Mutating a nanobody against a TOBE domain-containing protein

The target is a TOBE domain-containing protein from Echinicola.

Target sequence: MNQVEGQISGIQSSDHMSLVFLDLGNGIEFQSILLDTQESAHYLQKGNRVNILFKETELVLSKEKEINISLENQILASITEIKKGEILTRIRLKTVIGDLVALISTTSSNNMSLKVKEPILAMVKFNEVILSPL

Starting nanobody, numbered sequentially along the chain: QVQLQESGGGLVQAGGSLRLSCAASGTTFIIFLMGWYRQAPGKERELVAGIDSDDDTFYADSVKSRFTISRDNAKNTVYLQMNSLKPEDTAVYYCAALVQSRASRLYWGQGTQVTVSS

Backbone model:
Amino acid sequence: MNQVEGQISGIQSSDHMSLVFLDLGNGIEFQSILLDTQESAHYLQKGNRVNILFKETELVLSKEKEINISLENQILASITEIKKGEILTRIRLKTVIGDLVALISTTSSNNMSLKVKEPILAMVKFNEVILSPL
Amino acid sequence: QVQLQESGGGLVQAGGSLRLSCAASGTTFIIFLMGWYRQAPGKERELVAGIDSDDDTFYADSVKSRFTISRDNAKNTVYLQMNSLKPEDTAVYYCAALVQSRASRLYWGQGTQVTVSS
Repeated sequence: MNQVEGQISGIQSSDHMSLVFLDLGNGIEFQSILLDTQESAHYLQKGNRVNILFKETELVLSKEKEINISLENQILASITEIKKGEILTRIRLKTVIGDLVALISTTSSNNMSLKVKEPILAMVKFNEVILSPL
Repeated sequence: QVQLQESGGGLVQAGGSLRLSCAASGTTFIIFLMGWYRQAPGKERELVAGIDSDDDTFYADSVKSRFTISRDNAKNTVYLQMNSLKPEDTAVYYCAALVQSRASRLYWGQGTQVTVSS
């Protein structure tokens, strides 16, 4: 499980859903879609700091550093470690907001020819991002 | 806006050396990495060498140990020292800046031709 800290910079609510905007610093903004509102979850307030969580299996990697794709949450990284298994490959990433881990198929890792120190784009869809109070 | 200006390309015989430079100017966006891509005729543009804000470096396997990327501490300038050049290094070399933002951006220089003759 990847975990980073950020500040709620905005909230847009409709019905029983909220789209939460998160300032991670360094010009990075994430989004999360929740089935909560400010009324149903008191921690959902602009200015609050929160834990931001997303699975290692939901982190998508691309060698294209500028890509028109419906993955809202994007961060540049450098590969620091590649731990290849028979089926799954674990990739450690350095980013300006801390270390992340991607878990991808070994077939994908081989086909992409990933290398340690290589710059890469890491992305996660807004519905795979979970918020938790500090 | 980041603006990039390359210099140092040209024609050289195999085994020779060239030094490319790239000066960056413009906005104060967070630059994740500066470096060079290259594009040979009929091939896709590939990352050749890069240096990040922590001075960590990356090299493509095809140029490792022959090329050295460095940064001028006093200037927003990066250099690519290219030694032991081979005909297969012939390409247009583009300076690039990877900028961290909500969506990542690539900024490109105009390109400089490197031609390595047999």

All structures and effects on binding described here are computed predictions rather than measurements.

The first step makes D54E and D56Y in CDR2 of the binder, and the predicted effect is inconsequential. Both aspartates originally form salt bridges with target K94. E54 keeps its bridge, while Y56 instead packs on target S78 and K117 and hydrogen-bonds to the backbone of I79. The new contacts may offset the lost charge pair. The starting design remains the template, the best design so far, on which each step builds.

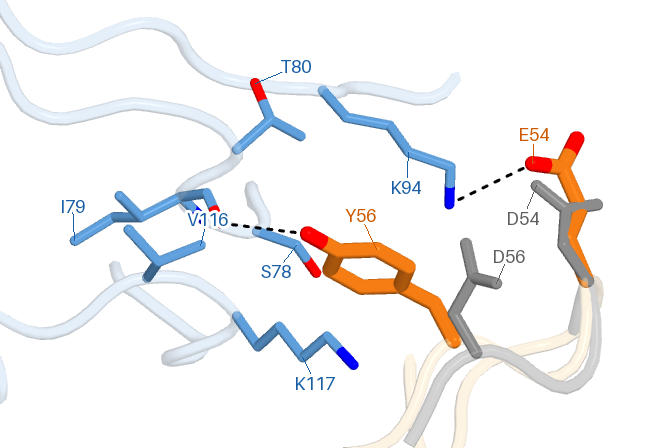
Binder mutations D54E and D56Y near target S78, I79, K94 and K117, with old side chains gray, new ones orange and target residues blue. Dashes in these pictures mark polar contacts in a single prediction; the text follows the consensus of the predictions, so the two can differ.

Swapped into the template, I30P and L33M in CDR1 and F58L in CDR2 greatly impair predicted binding. In the template, I30 only grazes target N26, L33 rests on target P119, and F58 lies against target K117, E118 and P119. The variant cannot be placed reliably on the target. Losing the broad aromatic face or constraining CDR1 with proline could be responsible, but the effects cannot be separated. All three mutations are dropped.

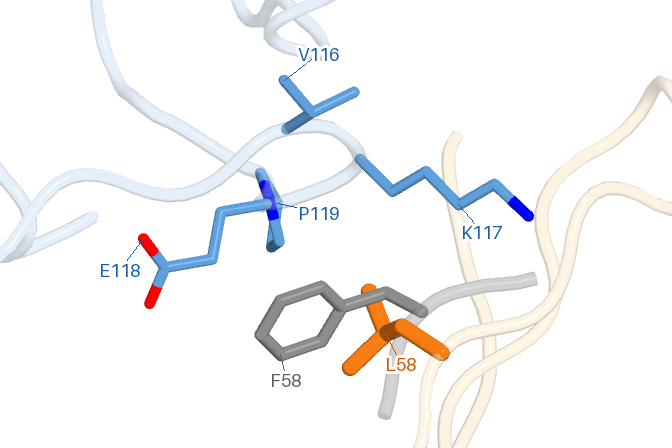
Binder mutation F58L beside target K117, E118 and P119.

If you make Q100R in CDR3, predicted binding goes down sharply. Q100 packs against target I28, I75 and L76 and hydrogen-bonds to the L76 backbone, whereas the arginine variant has no dependable binding mode. A neutral amide can satisfy a backbone group among hydrophobic side chains, where a longer, charged residue is probably hard to accommodate. Q100 stays.

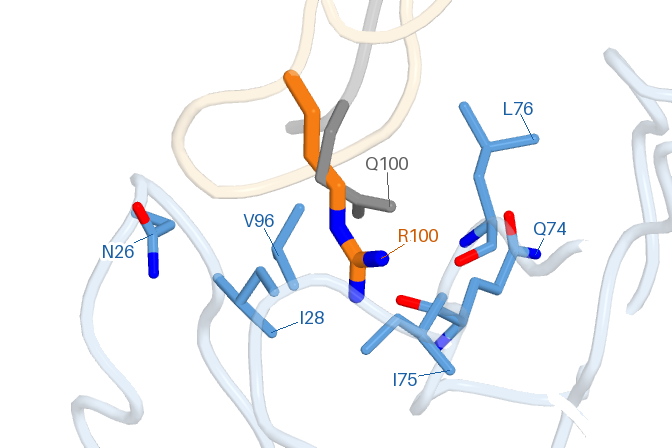
Binder mutation Q100R near target I28, I75 and L76, with the variant laid onto the template's pose.

The D52G and F58I variant, altered twice in CDR2, loses predicted affinity. Glycine removes the carboxylate that pairs with target K94, and isoleucine replaces the flat ring lying along target K117 to P119 with a smaller, branched group. No convincing complex emerges, and either loss might explain why. The template is unchanged.

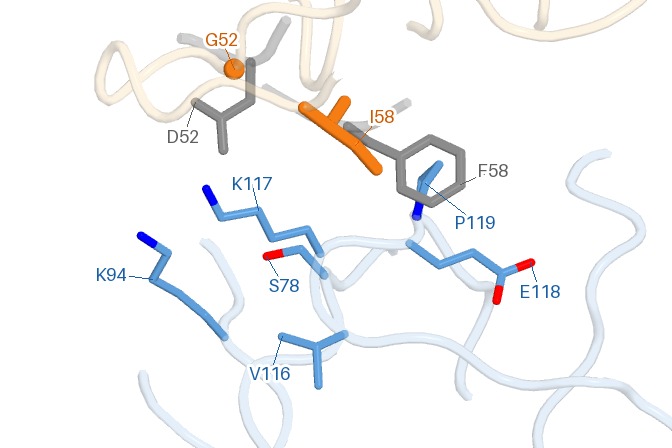
Binder mutations D52G and F58I with target K94, K117, E118 and P119.

Relative to the template, A103R in CDR3 makes the predicted interaction stronger. Alanine scarcely reaches target Q74, but arginine extends to a target loop and hydrogen-bonds to the backbone of I67 and I69. Its guanidinium group is well suited to backbone carbonyls, which plausibly explains the gain. R103 joins the template.

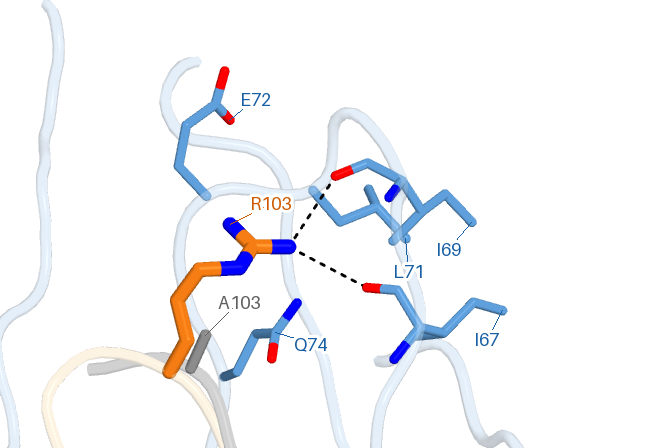
Binder mutation A103R beside target I67, I69 and Q74.

For V99F with S101P, both in CDR3, the predicted verdict is strongly detrimental. V99 makes only glancing contact with target L76, as S101 does with target G27 and I28, so lost contacts explain little. The variant has no trustworthy pose. Because these positions flank Q100, a bulky ring or a rigid proline may disturb the loop that presents it. Neither is kept.

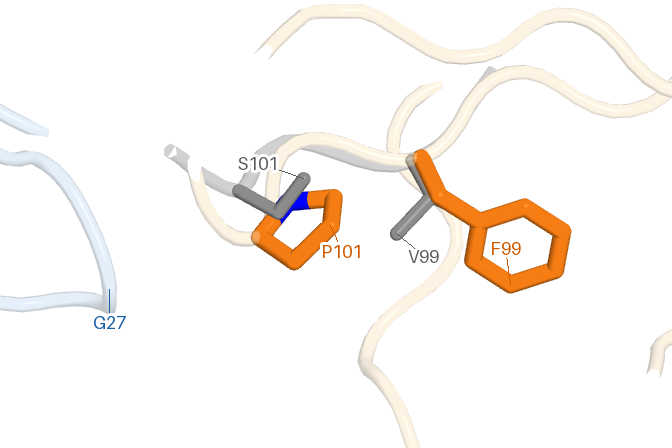
Binder mutations V99F and S101P near target G27.

Introduced together, F32Y in CDR1 and Q100S and L106G in CDR3 severely weaken modelled binding. In the template, F32 packs on the target strand from L76 to S78, while L106 just brushes target E66. The variant's placement is uncertain. Serine is probably too short to reproduce the contacts of Q100, and glycine may loosen CDR3, but no single cause is established. The set is discarded.

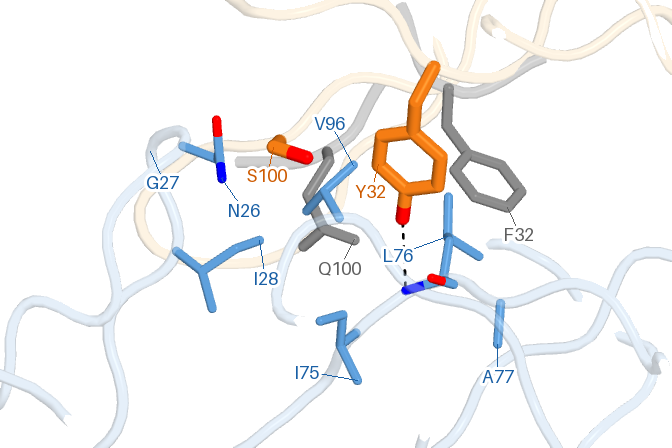
Binder mutations F32Y and Q100S with target I28, I75, L76 and A77.

If you make R103N, predicted binding goes down. The hydrogen bonds to the backbone of target I67 and I69 disappear, and asparagine, like the original alanine, hardly meets target Q74. Being polar is apparently not enough here, and reach or positive charge seems to matter. R103 is retained.

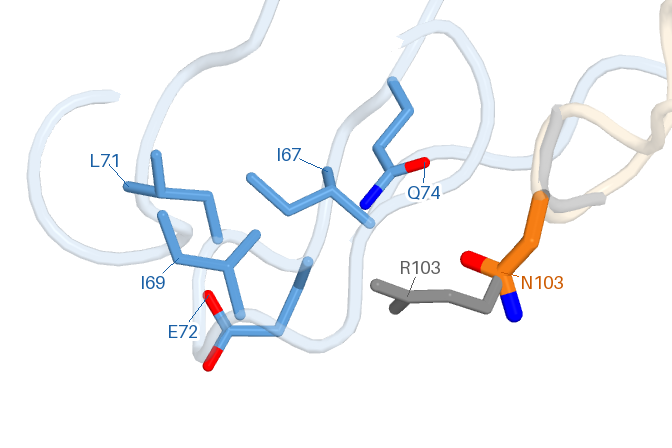
Binder mutation R103N beside target I67, I69 and Q74.

The variant with L33Y in CDR1 and L106E in CDR3 gains predicted affinity. Y33 keeps the contact with target P119, now offering an aromatic face to the proline ring. E106, where leucine had little contact, packs on target K65 and makes a backbone hydrogen bond with target E66. Elsewhere, binder F32 gains target V96, binder L98 gains target P119, and binder F58 trades P119 for target K115. The benefit cannot be divided between the mutations, and both enter the template.

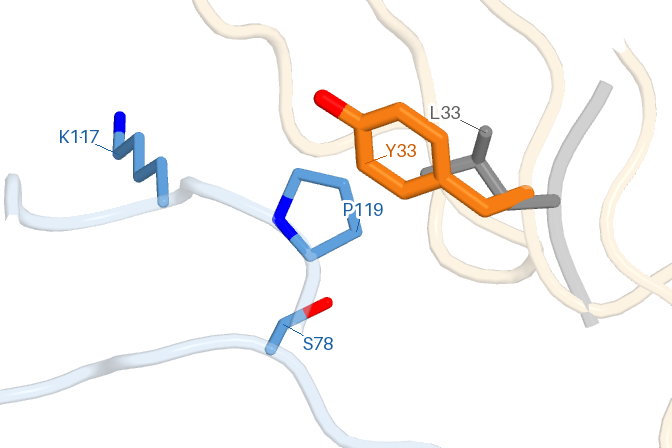
Binder mutation L33Y with target S78, K117 and P119.

Relative to this template, T57L in CDR2 with R103K makes the predicted interaction neither stronger nor weaker. Position 57 stays at the fringe of target K117. K103 loses arginine's hydrogen bond to the target I67 backbone and finds no steady partner, while binder Y33 gains one to the target K117 backbone. That bond may compensate, or a long, positive side chain at 103 may suffice. The template stands.

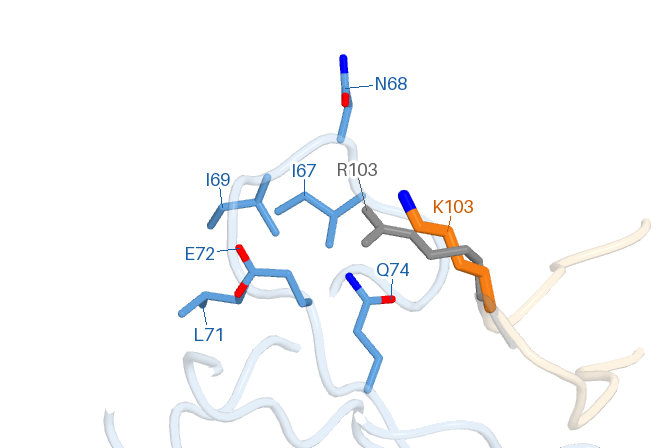
Binder mutation R103K near target I67, I69 and E72.

For F32Y combined with D54M, the predicted verdict is inconsequential. Y32 preserves the packing on target L76, A77 and V96 and adds hydrogen bonds to target S78 and the K94 backbone. M54 touches K94 but cannot form a salt bridge. Binder Q100 and S104 gain hydrogen bonds to target Q74, while packing is lost between binder F58 and target K115 and between Q100 and target L76. Gains and losses seem to balance, and neither mutation is adopted.

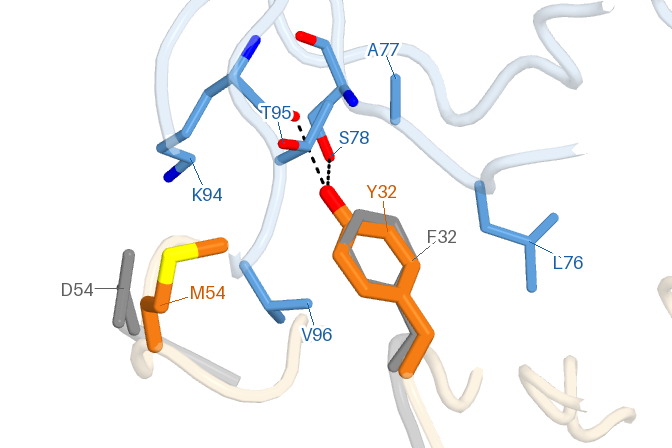
Binder mutations F32Y and D54M with target L76, A77, S78, K94 and V96.

Placed in the template alone, F32E impairs predicted binding. Of the ring's partners, target L76, A77 and V96, glutamate keeps only L76, and binder L98 also loses target P119. A carboxylate is presumably a poor cover for this hydrophobic patch, even with target K94 nearby. F32 stays.

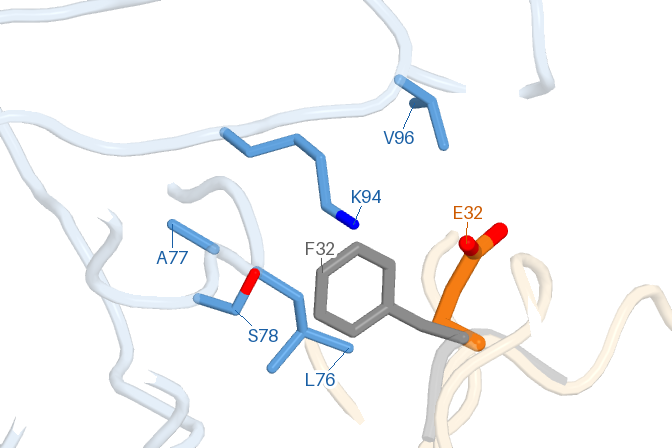
Binder mutation F32E beside target L76, A77, K94 and V96.

If you make L98F and S101L in CDR3, predicted binding goes up. F98 meets the same target residues as leucine, K65, L76 and P119, and its larger ring may fill the space between them better. L101, like serine, only skims target G27. Hydrogen bonds appear from binder Y33 to the target K117 backbone, from binder D52 to target S78, and from binder Q100 to the target Q74 backbone, although Q100 stops packing on L76. Neither mutation is tested alone, and both are carried forward.

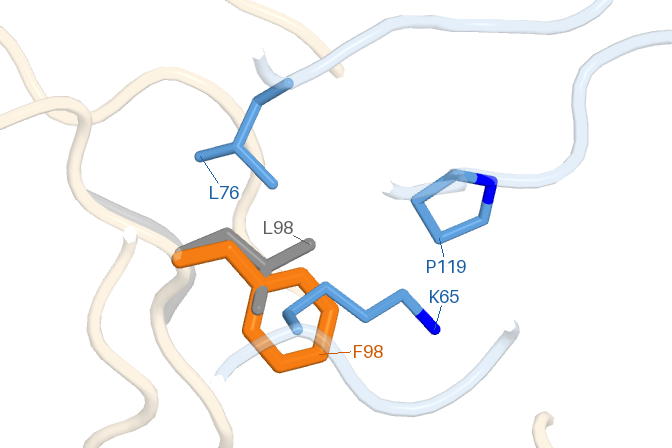
Binder mutation L98F among target K65, L76 and P119.

The I30L variant keeps its predicted affinity. Isoleucine at this CDR1 position has no steady partner, and leucine picks up packing on target V96. An added hydrophobic contact does not necessarily improve a design, and this one may be too peripheral to count. The template keeps I30.

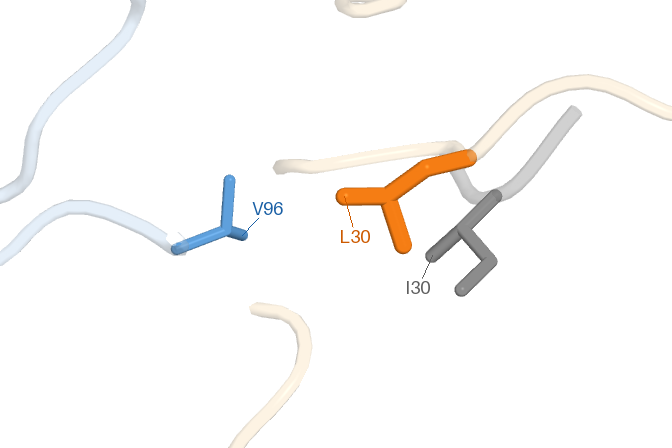
Binder mutation I30L beside target V96.

Relative to the template, F32Y with R105V in CDR3 makes the predicted interaction much weaker. Y32 retains the ring's packing and hydrogen-bonds to the target K94 backbone. R105, which paired with target E66 in the starting design, now has only marginal contact with K65 and E66, as does valine. Hydrogen bonds vanish from binder Y33, D52 and S104 to target K117, S78 and Q74, respectively. The earlier tolerance of F32Y casts suspicion on R105V, but the template has since changed and the local contacts do not explain so large a drop. Both are dropped.

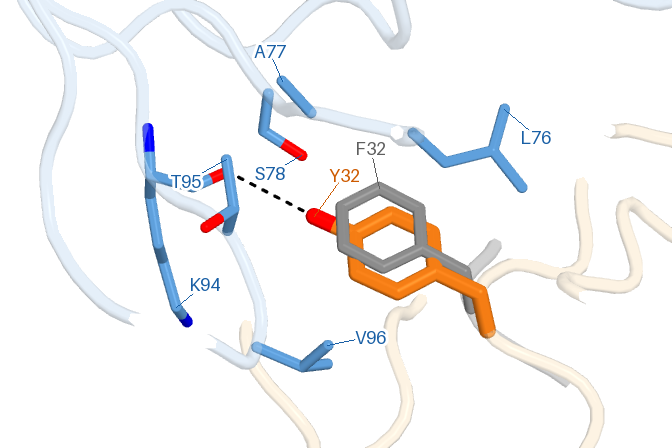
Binder mutation F32Y with target L76, A77, K94 and V96.

For Y33F, the predicted effect is inconsequential. Phenylalanine still packs on target P119 but lacks the hydroxyl that bonds to the target K117 backbone. The ring therefore seems to matter more than the hydrogen bond. Y33 remains in the template.

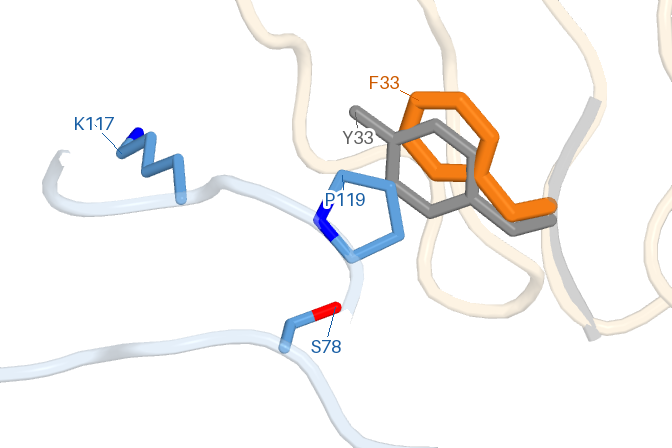
Binder mutation Y33F beside target K117 and P119.

Swapped into the template, F32L and F98E greatly impair predicted binding. L32 holds target L76 and V96 but loses A77, and E98 holds target K65 and L76 but loses P119. Binder Y33, D52 and E106 also give up hydrogen bonds to target K117, S78 and K65, respectively. Removing both rings around L76, and placing a charge there, probably undermines the hydrophobic center of the interface. Both phenylalanines stay.

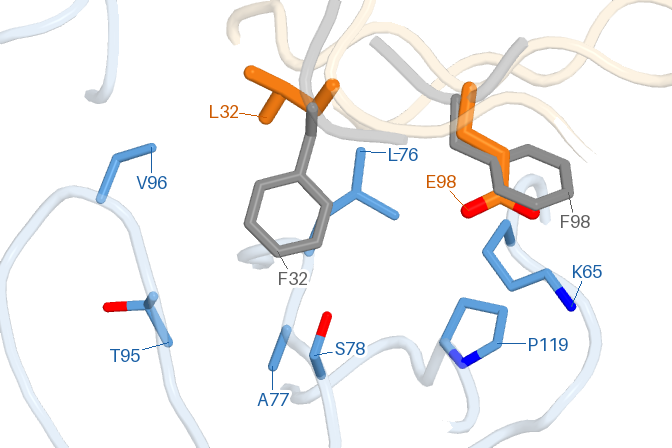
Binder mutations F32L and F98E around target K65, L76, A77, V96 and P119.

If you make F29S and I30L in CDR1 together with S53K in CDR2, predicted binding goes up. Binder positions 29 and 30 have no steady target contact before or after. K53 packs on target V96, which serine did not reach, probably using the hydrocarbon part of its side chain. This is the only new contact, but an indirect effect of the CDR1 mutations cannot be excluded. All three are kept.

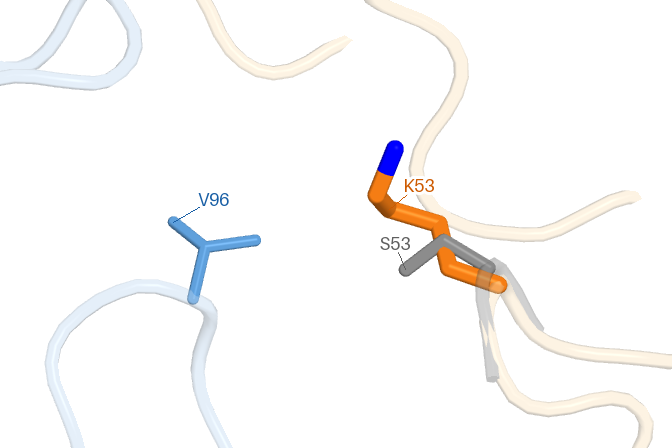
Binder mutation S53K beside target V96.

This last template is the best design overall, with a confidently modelled interface and far better predicted binding than the start. It carries F29S, I30L, L33Y, S53K, L98F, S101L, A103R and L106E.

Final sequence: QVQLQESGGGLVQAGGSLRLSCAASGTTSLIFYMGWYRQAPGKERELVAGIDKDDDTFYADSVKSRFTISRDNAKNTVYLQMNSLKPEDTAVYYCAAFVQLRRSREYWGQGTQVTVSS

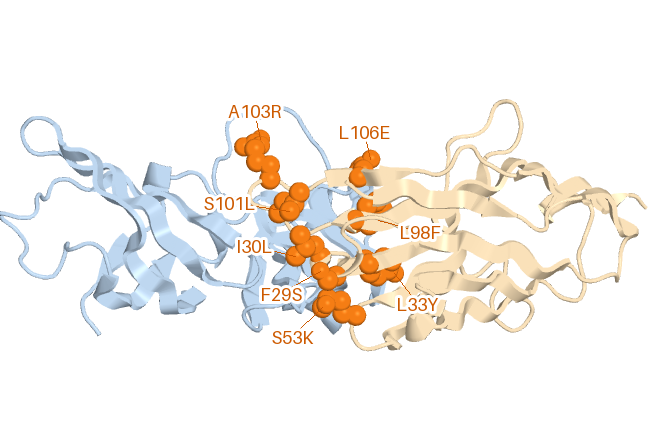
The final complex, with the target pale blue, the binder pale orange and the side chains that differ from the start shown as orange spheres.

The predictions favor a binder that covers the target's hydrophobic surface with aromatic rings: position 32 on L76, A77 and V96, position 98 between K65, L76 and P119, and position 33 on P119, where tyrosine and phenylalanine serve about equally. Binder F58 extends this cover along target K115, K117 and E118, and both variants that replace it fare worse, though each carries other mutations.

Around this center, the predictions favor glutamine at binder position 100, packing on target I28 and I75 while bonding to the backbone, and a long, positive side chain at 103 beside the target I67 to I69 loop. The best design also sets binder D52, D54 and D56 against target K94, although 54 and 56 tolerate some change. Binder R102 pairs with target E29, binder K53 rests on target V96, and binder S104 and E106 bond to the target backbone at K65 and E66.

The clearest things to avoid are glutamate at binder position 32, arginine at 100 and a short side chain at 103. Evidence from combined mutations also argues against an acid at 98, valine at 105, and proline or glycine substitutions in the binding loops.